Interviewer: The target is the phage XkdN-like tail assembly chaperone protein (TAC) from Bacillota, possibly a single domain of it.
Its sequence is: MKMDTKQTKETPKKVTLKELIARKHEIEDQKNAKKDLYIKSLDGVITVEKPSRELCIDAMDMGAADGDKYLVYSCVIEPNLKDTELQKAYGCAEPMDIVEKIFESGEITQIAKACVFLAGYGDSVKMVDDIKN
The starting binder is an antibody Fv, with residues numbered straight along each chain: VH: DVQLQESGPSLVKPSQTLSLTCSVTGDSITSSHWSWIRKFPGNRLEYMGFVTKDGLTLYNPSLKSRISITRDTSKNQYYLDLNSVTTEDTATYYCANRGGLYWGQGTLVTVSA VL: DIVLTQSPATLSVTPGNSVSLSCRASQSVYTYLHWYQQKSHESPRLLIKYVSTLLSGIPSRFSGSGSGTDFTLSINSVETEDFGMYFCQQLGGSPFTFGGGTKLEIK

Modelled complex:
Amino acid sequence: MKMDTKQTKETPKKVTLKELIARKHEIEDQKNAKKDLYIKSLDGVITVEKPSRELCIDAMDMGAADGDKYLVYSCVIEPNLKDTELQKAYGCAEPMDIVEKIFESGEITQIAKACVFLAGYGDSVKMVDDIKN
Amino acid sequence: DVQLQESGPSLVKPSQTLSLTCSVTGDSITSSHWSWIRKFPGNRLEYMGFVTKDGLTLYNPSLKSRISITRDTSKNQYYLDLNSVTTEDTATYYCANRGGLYWGQGTLVTVSA
Amino acid sequence: DIVLTQSPATLSVTPGNSVSLSCRASQSVYTYLHWYQQKSHESPRLLIKYVSTLLSGIPSRFSGSGSGTDFTLSINSVETEDFGMYFCQQLGGSPFTFGGGTKLEIK
């Protein structure tokens, strides 16, 4: 259910210590966030989990294409891409081959992007001046 | 201070398996991704493949039927096996971390009858 | 595979002069490009990562620029220690590939 909010943009309210204490459980739950992604080529939904900072750095170290594959392999939790019967069924010589066997190359990039956005990379932080339009 | 050292035979016969060891000191091999790169006569460099810190491997497709990269975390070593070599596999072989900051000295392997 | 074409193949320069080395990719590698130096009988040495980030301990006379398919390594006031081979490496596609190299030699 989408919450219907007013179109008028108020100055964002300052976060207070009292608010952080009151929202402790909510904030802790956000750190374990998962997200469902619709995959067109599969006409179905997969579930990804938030990558750790270490995983994001490791993926960057692998270069663009291999890093995306590593993120997808590591972050997709449903279906379980690490299942050895699945990998055998697709003729994977190495475990991460499964990513290219199942997903289109553009989907791999978009899934990896979704994973890093779930971890807060992208437009999660803006200067207050930039919000007004 | 991270150091890498290649070891293995300098001469291999065609059709045999080329086997090399990279010994890593100054850090655990489970802390980084580790690669094999080779340099052919004429200064052409080829990225062969790597093993991730959690033991997964990715290989250059041109070598995928012949290459194996493995590791032994208790010895802090990782390995290259290249099967069915030909004279075209003659090169200087380097171990390196994936990011390219640390390289071994390189070892020349000649494939000759 | 993404092909990296380096030019010129050989560049002769008098120490003290400045040079630019070109690397051109067959398709966009965005900013995923590294530069290495390799002197005779030595291992490659990473100079610059991600186009323009200079590694610690590399002299400030080295700099890099470019994006997409066209990249440049610049050396201001070449010193005698700078002679050797220079390679670009792309990390945008899989597998990683290297350019054919530029030999920087004394004129």
Every structure and every verdict on binding discussed here is computed; nothing has been measured. Predict the consequence of light-chain S94A for target engagement.

Designer: Ser94 sits in CDR-L3 and hydrogen-bonds to the target's Asp66. The prediction is probably weaker engagement. Ala94 only grazes the target's Ala65 and Asp66, and heavy-chain Thr52 loses its contact with the target's Met62. The likely reason is that alanine's methyl group cannot hydrogen-bond to the acid. The starting design stays the working design.

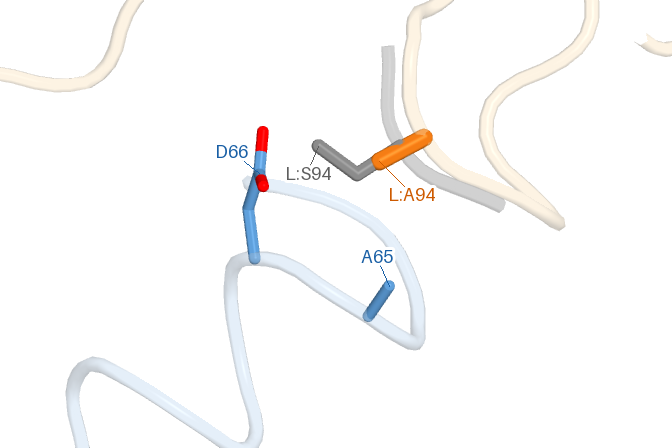
Light-chain S94A, with the old side chain in gray, the new one in orange and the target's Ala65 and Asp66 in blue. Only one of the repeated predictions is pictured each time, with dashes for its possible hydrogen bonds; a bond that most other predictions lack is treated as absent in the text.

Interviewer: With light-chain Y32V, is binding to the target tightened or loosened?

Designer: Tyr32, in CDR-L1, lies against the target's Gly63 and Ala64. Loosened, and by a lot, according to the prediction. The model doesn't settle on a trustworthy placement for this mutant, so there are no new contacts to read. My inference is that valine is too small to replace the broad aromatic ring. The working design keeps its tyrosine.

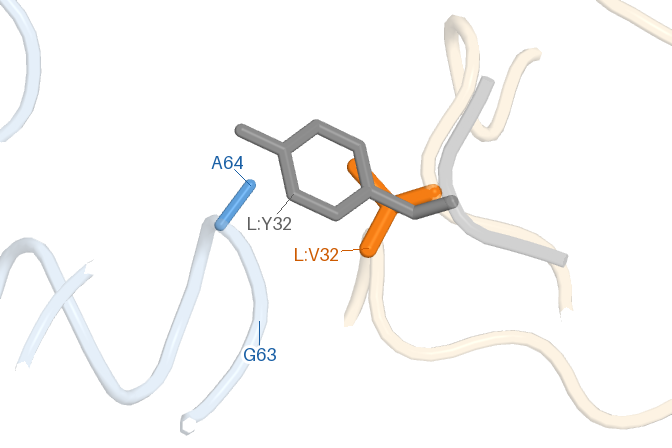
Light-chain Y32V beside the target's Gly63 and Ala64.

Interviewer: Say what heavy-chain H33D does to the interaction with the target.

Designer: His33 is in CDR-H1, in contact with the target's Asp58 and Met62. The replacement is predicted to loosen the interaction severely. Again the modelled complex is too uncertain to give reliable contacts. Charge offers a plausible explanation: aspartate puts a negative group where the target already has one, at Asp58. The working design is unchanged.

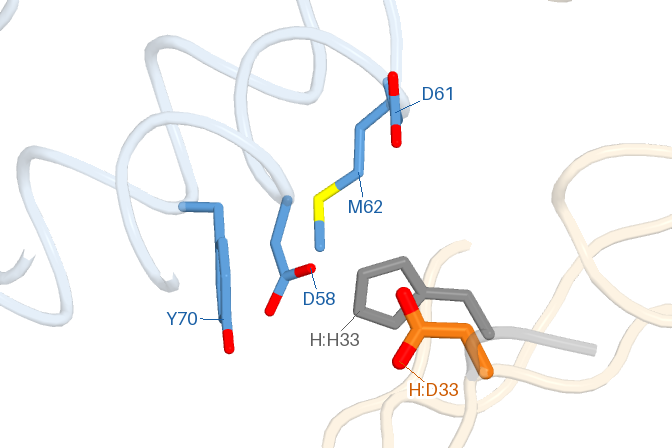
Heavy-chain H33D near the target's Asp58, Asp61, Met62 and Tyr70.

Interviewer: Is the light-chain L91R mutant predicted to be an improvement on the working design?

Designer: Leu91, in CDR-L3, meets the target through its backbone, which hydrogen-bonds with the backbone of Ala64. No, it's a large step backward in the predictions. Here too, no dependable arrangement emerges, so the new contacts are unknown. Arginine's long, charged side chain may simply be hard to accommodate here. Leu91 stays.

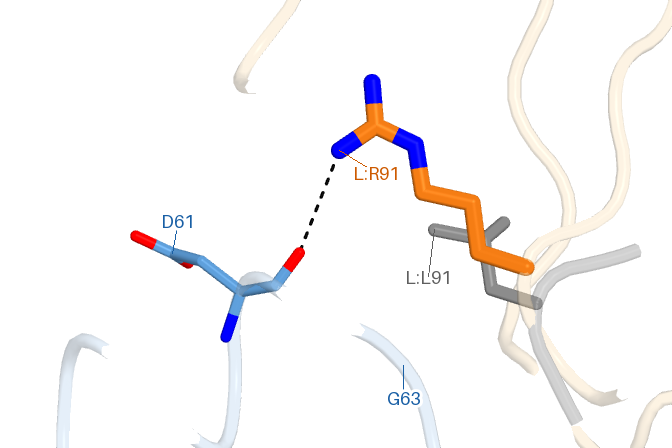
Light-chain L91R near the target's Asp61 and Gly63.

Interviewer: Next door, where does the light-chain G92Y mutant land relative to the working design?

Designer: Gly92 has no side chain to offer, but its backbone hydrogen-bonds with the backbone of the target's Ala65. The mutant is predicted to land above the working design. Tyr92 keeps that backbone bond and adds contact with the target's Ala64, while light-chain Tyr50 loses its hydrogen bond to the backbone of Met60. The gain probably comes from the added aromatic surface. This replacement is carried forward, so the working design now has Tyr92.

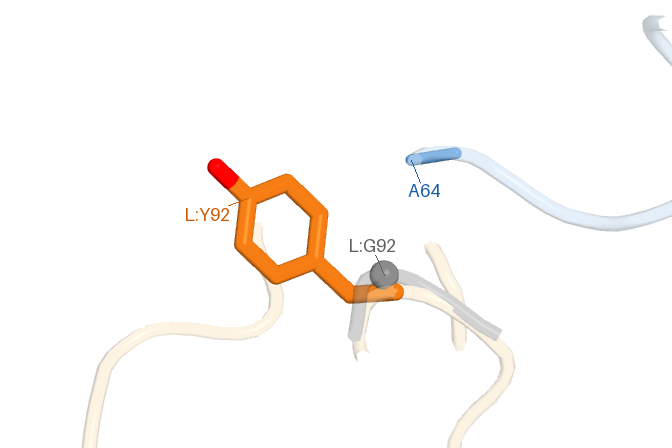
Light-chain G92Y beside the target's Ala64.

Interviewer: Predict the consequence of heavy-chain F50M for target engagement.

Designer: Phe50, in CDR-H2, touches the target's Met62 and Asp66. Probably weaker engagement. Met50 still reaches Met62 but not Asp66. Asp66 also loses its salt bridge with heavy-chain Arg98 and its hydrogen bond with light-chain Ser94. In partial exchange, light-chain Tyr50 bonds to the backbone of Met60 and light-chain Phe96 meets Asp66. I'd infer that a flexible methionine doesn't do the job of the flat ring. Phe50 remains in the working design.

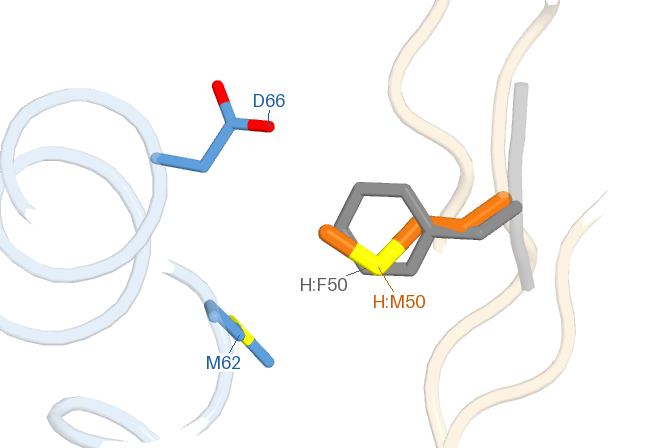
Heavy-chain F50M beside the target's Met62 and Asp66.

Interviewer: Back to light-chain 91, now with L91T. Is binding tightened or loosened?

Designer: As before, Leu91's main link is the backbone hydrogen bond with Ala64. Seemingly neither: the prediction is about level. Thr91 preserves that bond, which likely explains the tolerance, since the backbone is common to both residues. The working design keeps leucine.

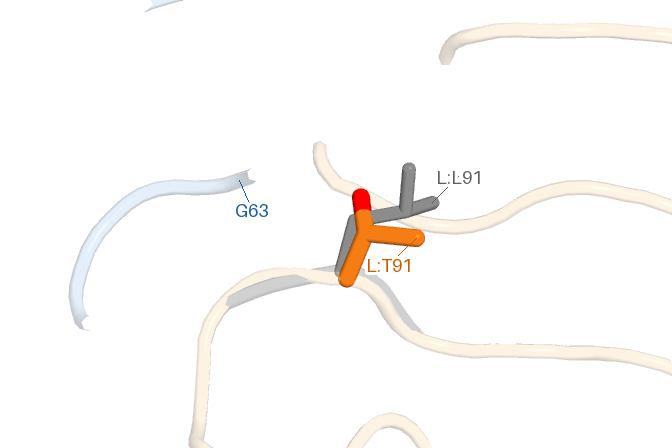
Light-chain L91T near the target's Gly63.

Interviewer: Now three replacements together: heavy-chain T57V, heavy-chain G99K and light-chain T31N. Say what they do to the interaction.

Designer: Heavy-chain Thr57, in CDR-H2, hydrogen-bonds to the target's Glu94. Heavy-chain Gly99, in CDR-H3, and light-chain Thr31, in CDR-L1, have no steady contact with the target. Together, the replacements are predicted to tighten the interaction. Val57 swaps the hydrogen bond for side-chain contact with Glu94, Lys99 reaches Asp61, and Asn31 still touches nothing steadily. Lysine beside an acid is a sensible pairing, but this mutant can't show which change matters. All three join the working design.

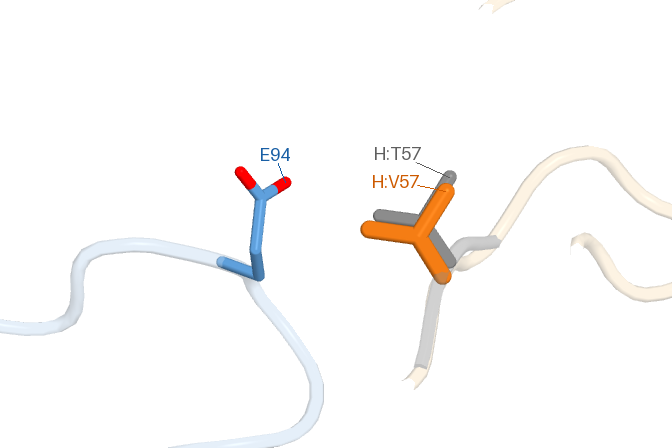
Heavy-chain T57V, one of the three replacements, beside the target's Glu94.

Interviewer: Is the light-chain Y30D mutant predicted to improve on the working design?

Designer: Tyr30, in CDR-L1, has no steady contact with the target. No, the two are predicted to be roughly equal. Asp30 makes no steady contact either, though light-chain Leu91 loses its contact with Gly63. The side chain probably sits too far from the target for its chemistry to matter much. It isn't adopted.

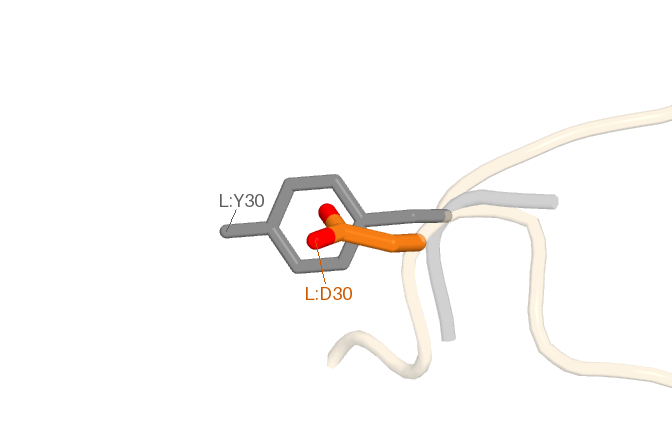
Light-chain Y30D, with no target residue close enough to be drawn.

Interviewer: Where does heavy-chain K99N land relative to the working design?

Designer: Lys99, which arrived with the triple replacement, lies against the target's Asp61. The mutant is predicted to be on par. Asn99 has no steady target contact, so the lysine's reach to Asp61 seems to add little by itself. That doesn't settle how lysine compares with the original glycine. Lys99 stays.

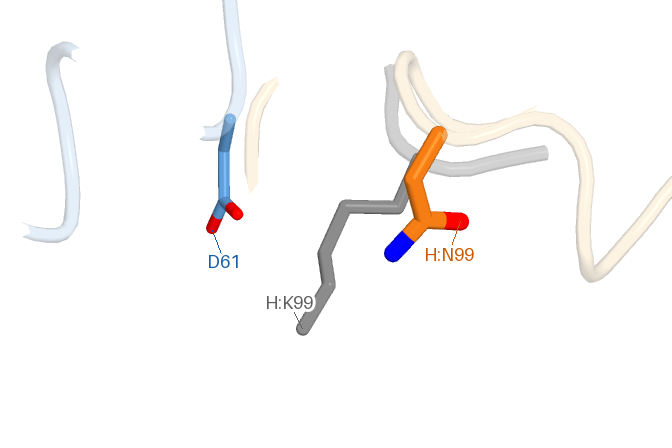
Heavy-chain K99N near the target's Asp61.

Interviewer: Predict the consequence of heavy-chain T52V.

Designer: Thr52, in CDR-H2, touches the target's Met62. Probably much weaker engagement. Oddly, Val52 touches both Met62 and Tyr70, while light-chain Tyr32 gains Gly63 and light-chain Tyr50 bonds to the backbone of Met60. The losses are among heavy-chain neighbors: His33 drops a hydrogen bond to the backbone of Asp58, Phe50 leaves Asp66, and Asp54 leaves Tyr70. Those losses may contribute, but the contacts don't fully explain so large a drop. Thr52 is retained.

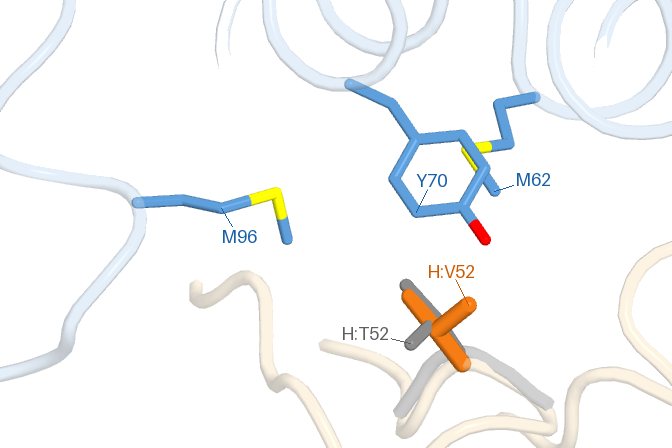
Heavy-chain T52V near the target's Met62, Tyr70 and Met96.

Interviewer: With light-chain F96V, is binding tightened or loosened?

Designer: Phe96, in CDR-L3, rests against the target's Met62 and Gly63. Tightened, by the prediction. Yet Val96 comes only loosely near Asp66. Light-chain Tyr32 gains contact with Gly63, and heavy-chain His33 loses its hydrogen bond to the backbone of Asp58. That tally doesn't account for the improvement; perhaps a smaller side chain relieves crowding, but that's a guess. Val96 enters the working design.

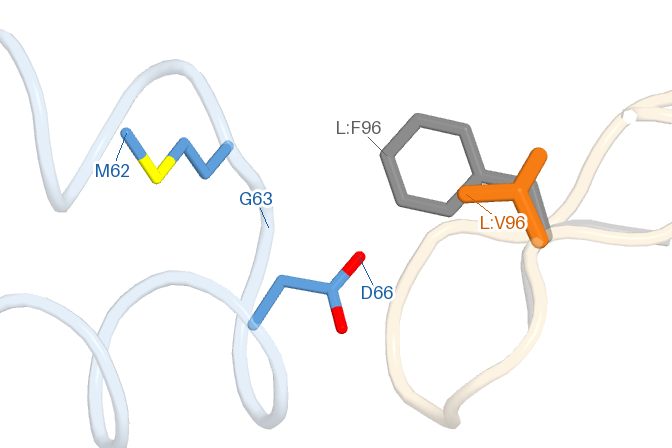
Light-chain F96V near the target's Met62, Gly63 and Asp66.

Interviewer: Another trio: heavy-chain F50A, heavy-chain K53Y and light-chain S94H. What do they do to the interaction?

Designer: Phe50 touches Met62 and Asp66, Lys53 forms salt bridges with the target's Glu54 and Asp58, and Ser94 hydrogen-bonds to Asp66. Together, the replacements are predicted to loosen the interaction drastically. Ala50 has no steady contact, and Tyr53 makes only slight contact with Asp58 and Tyr70. His94 keeps the bond to Asp66 and adds side-chain contact. Heavy-chain His33 shifts from Asp58 to Tyr70. Losing an aromatic ring and a positive charge could both hurt, but the shares can't be separated. None is kept.

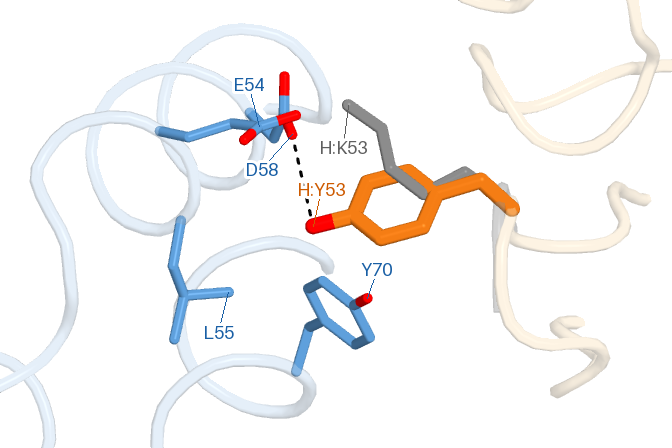
Heavy-chain K53Y, one of the three replacements, near the target's Glu54, Leu55, Asp58 and Tyr70.

Interviewer: Is heavy-chain T52K predicted to be an improvement?

Designer: In the current working design, Thr52 lies against the target's Tyr70. No, it's a large step backward. Lys52 actually gains: it touches Met62 and Tyr70 and hydrogen-bonds to Tyr70. But heavy-chain His33 loses Asp58 and Met62, and Phe50 loses Asp66. As with valine, position 52 gains contacts while those two neighbors lose some, so disturbance of the surroundings is a reasonable inference. Threonine stays.

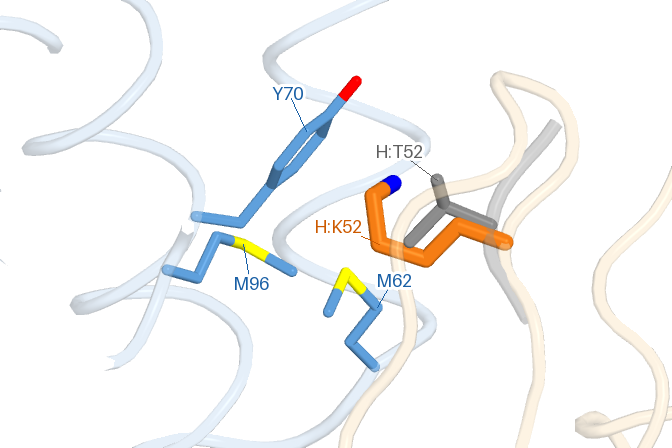
Heavy-chain T52K near the target's Met62, Tyr70 and Met96.

Interviewer: Where does heavy-chain D54P land?

Designer: Asp54, in CDR-H2, both hydrogen-bonds to and lies against the target's Tyr70. On par, in the predictions. Pro54 keeps the side-chain contact without the hydrogen bond, and heavy-chain Leu56 loses its touch on Tyr70. The hydrogen bond therefore seems to contribute little overall. Asp54 is left in place.

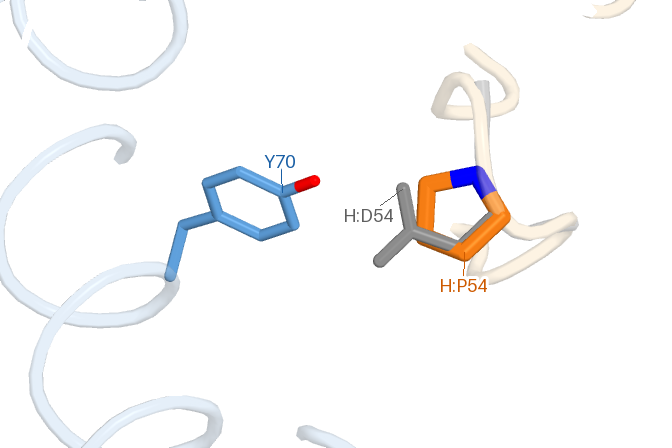
Heavy-chain D54P beside the target's Tyr70.

Interviewer: And heavy-chain L56E: what consequence do you predict for engagement?

Designer: Leu56, in CDR-H2, touches the target's Tyr70, Tyr73, Pro95 and Met96. Probably weaker engagement. Glu56 keeps Tyr73 and Met96 but loses Tyr70 and Pro95, although heavy-chain His33 picks up Tyr70. A charged side chain is likely a poor match for this largely greasy surface. Leucine remains.

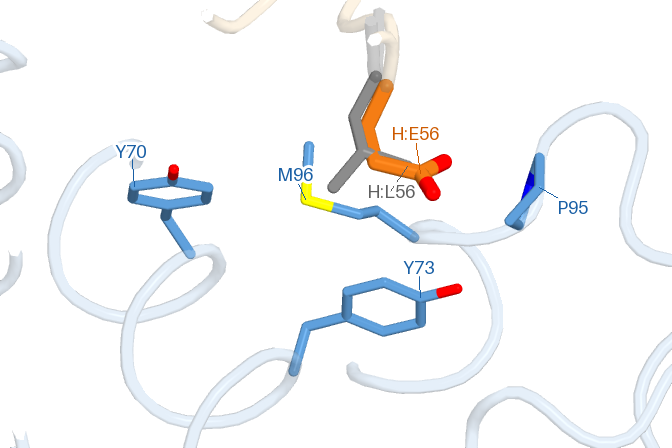
Heavy-chain L56E near the target's Tyr70, Tyr73, Pro95 and Met96.

Interviewer: So which design is the overall best?

Designer: The working design carrying light-chain G92Y, T31N and F96V with heavy-chain T57V and G99K. It is predicted to be far better than the start.
Its sequence is: VH: DVQLQESGPSLVKPSQTLSLTCSVTGDSITSSHWSWIRKFPGNRLEYMGFVTKDGLVLYNPSLKSRISITRDTSKNQYYLDLNSVTTEDTATYYCANRKGLYWGQGTLVTVSA VL: DIVLTQSPATLSVTPGNSVSLSCRASQSVYNYLHWYQQKSHESPRLLIKYVSTLLSGIPSRFSGSGSGTDFTLSINSVETEDFGMYFCQQLYGSPVTFGGGTKLEIK

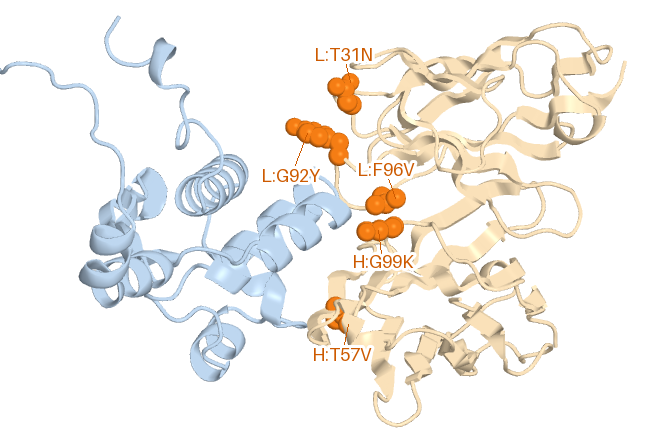
The whole final complex, with the target in pale blue, the binder in pale orange and the side chains that differ from the start as orange spheres.

Interviewer: What does this target want from a binder?

Designer: The predictions favor a heavy chain that keeps Phe50 against Met62 and Asp66, a greasy Leu56 over Tyr70, Tyr73, Pro95 and Met96, and Thr52 unchanged. His33 should not become an acid beside Asp58. Lys53 suits the acidic Glu54 and Asp58, though its loss was only examined alongside other changes. Arg98, which pairs with Asp66, looks useful but was never varied.

On the light chain, they favor aromatic rings at 32 and 92, near Ala64, and a hydrogen-bonding side chain at 94 for Asp66. Serine fits that role; histidine keeps the bond, but its own effect is unresolved. Position 91 works mainly through its backbone and accepts leucine or threonine, but not arginine. At 96, valine is favored over phenylalanine, for reasons the contacts leave open.

Light-chain 30 and heavy-chain 54 and 99 tolerate the single changes examined. The benefit of Val57, Lys99 and Asn31 belongs to the group, not to any one of them. Above all, avoid judging a replacement by its own contacts alone: at heavy-chain 52, both alternatives gain contacts and are still predicted to bind much worse.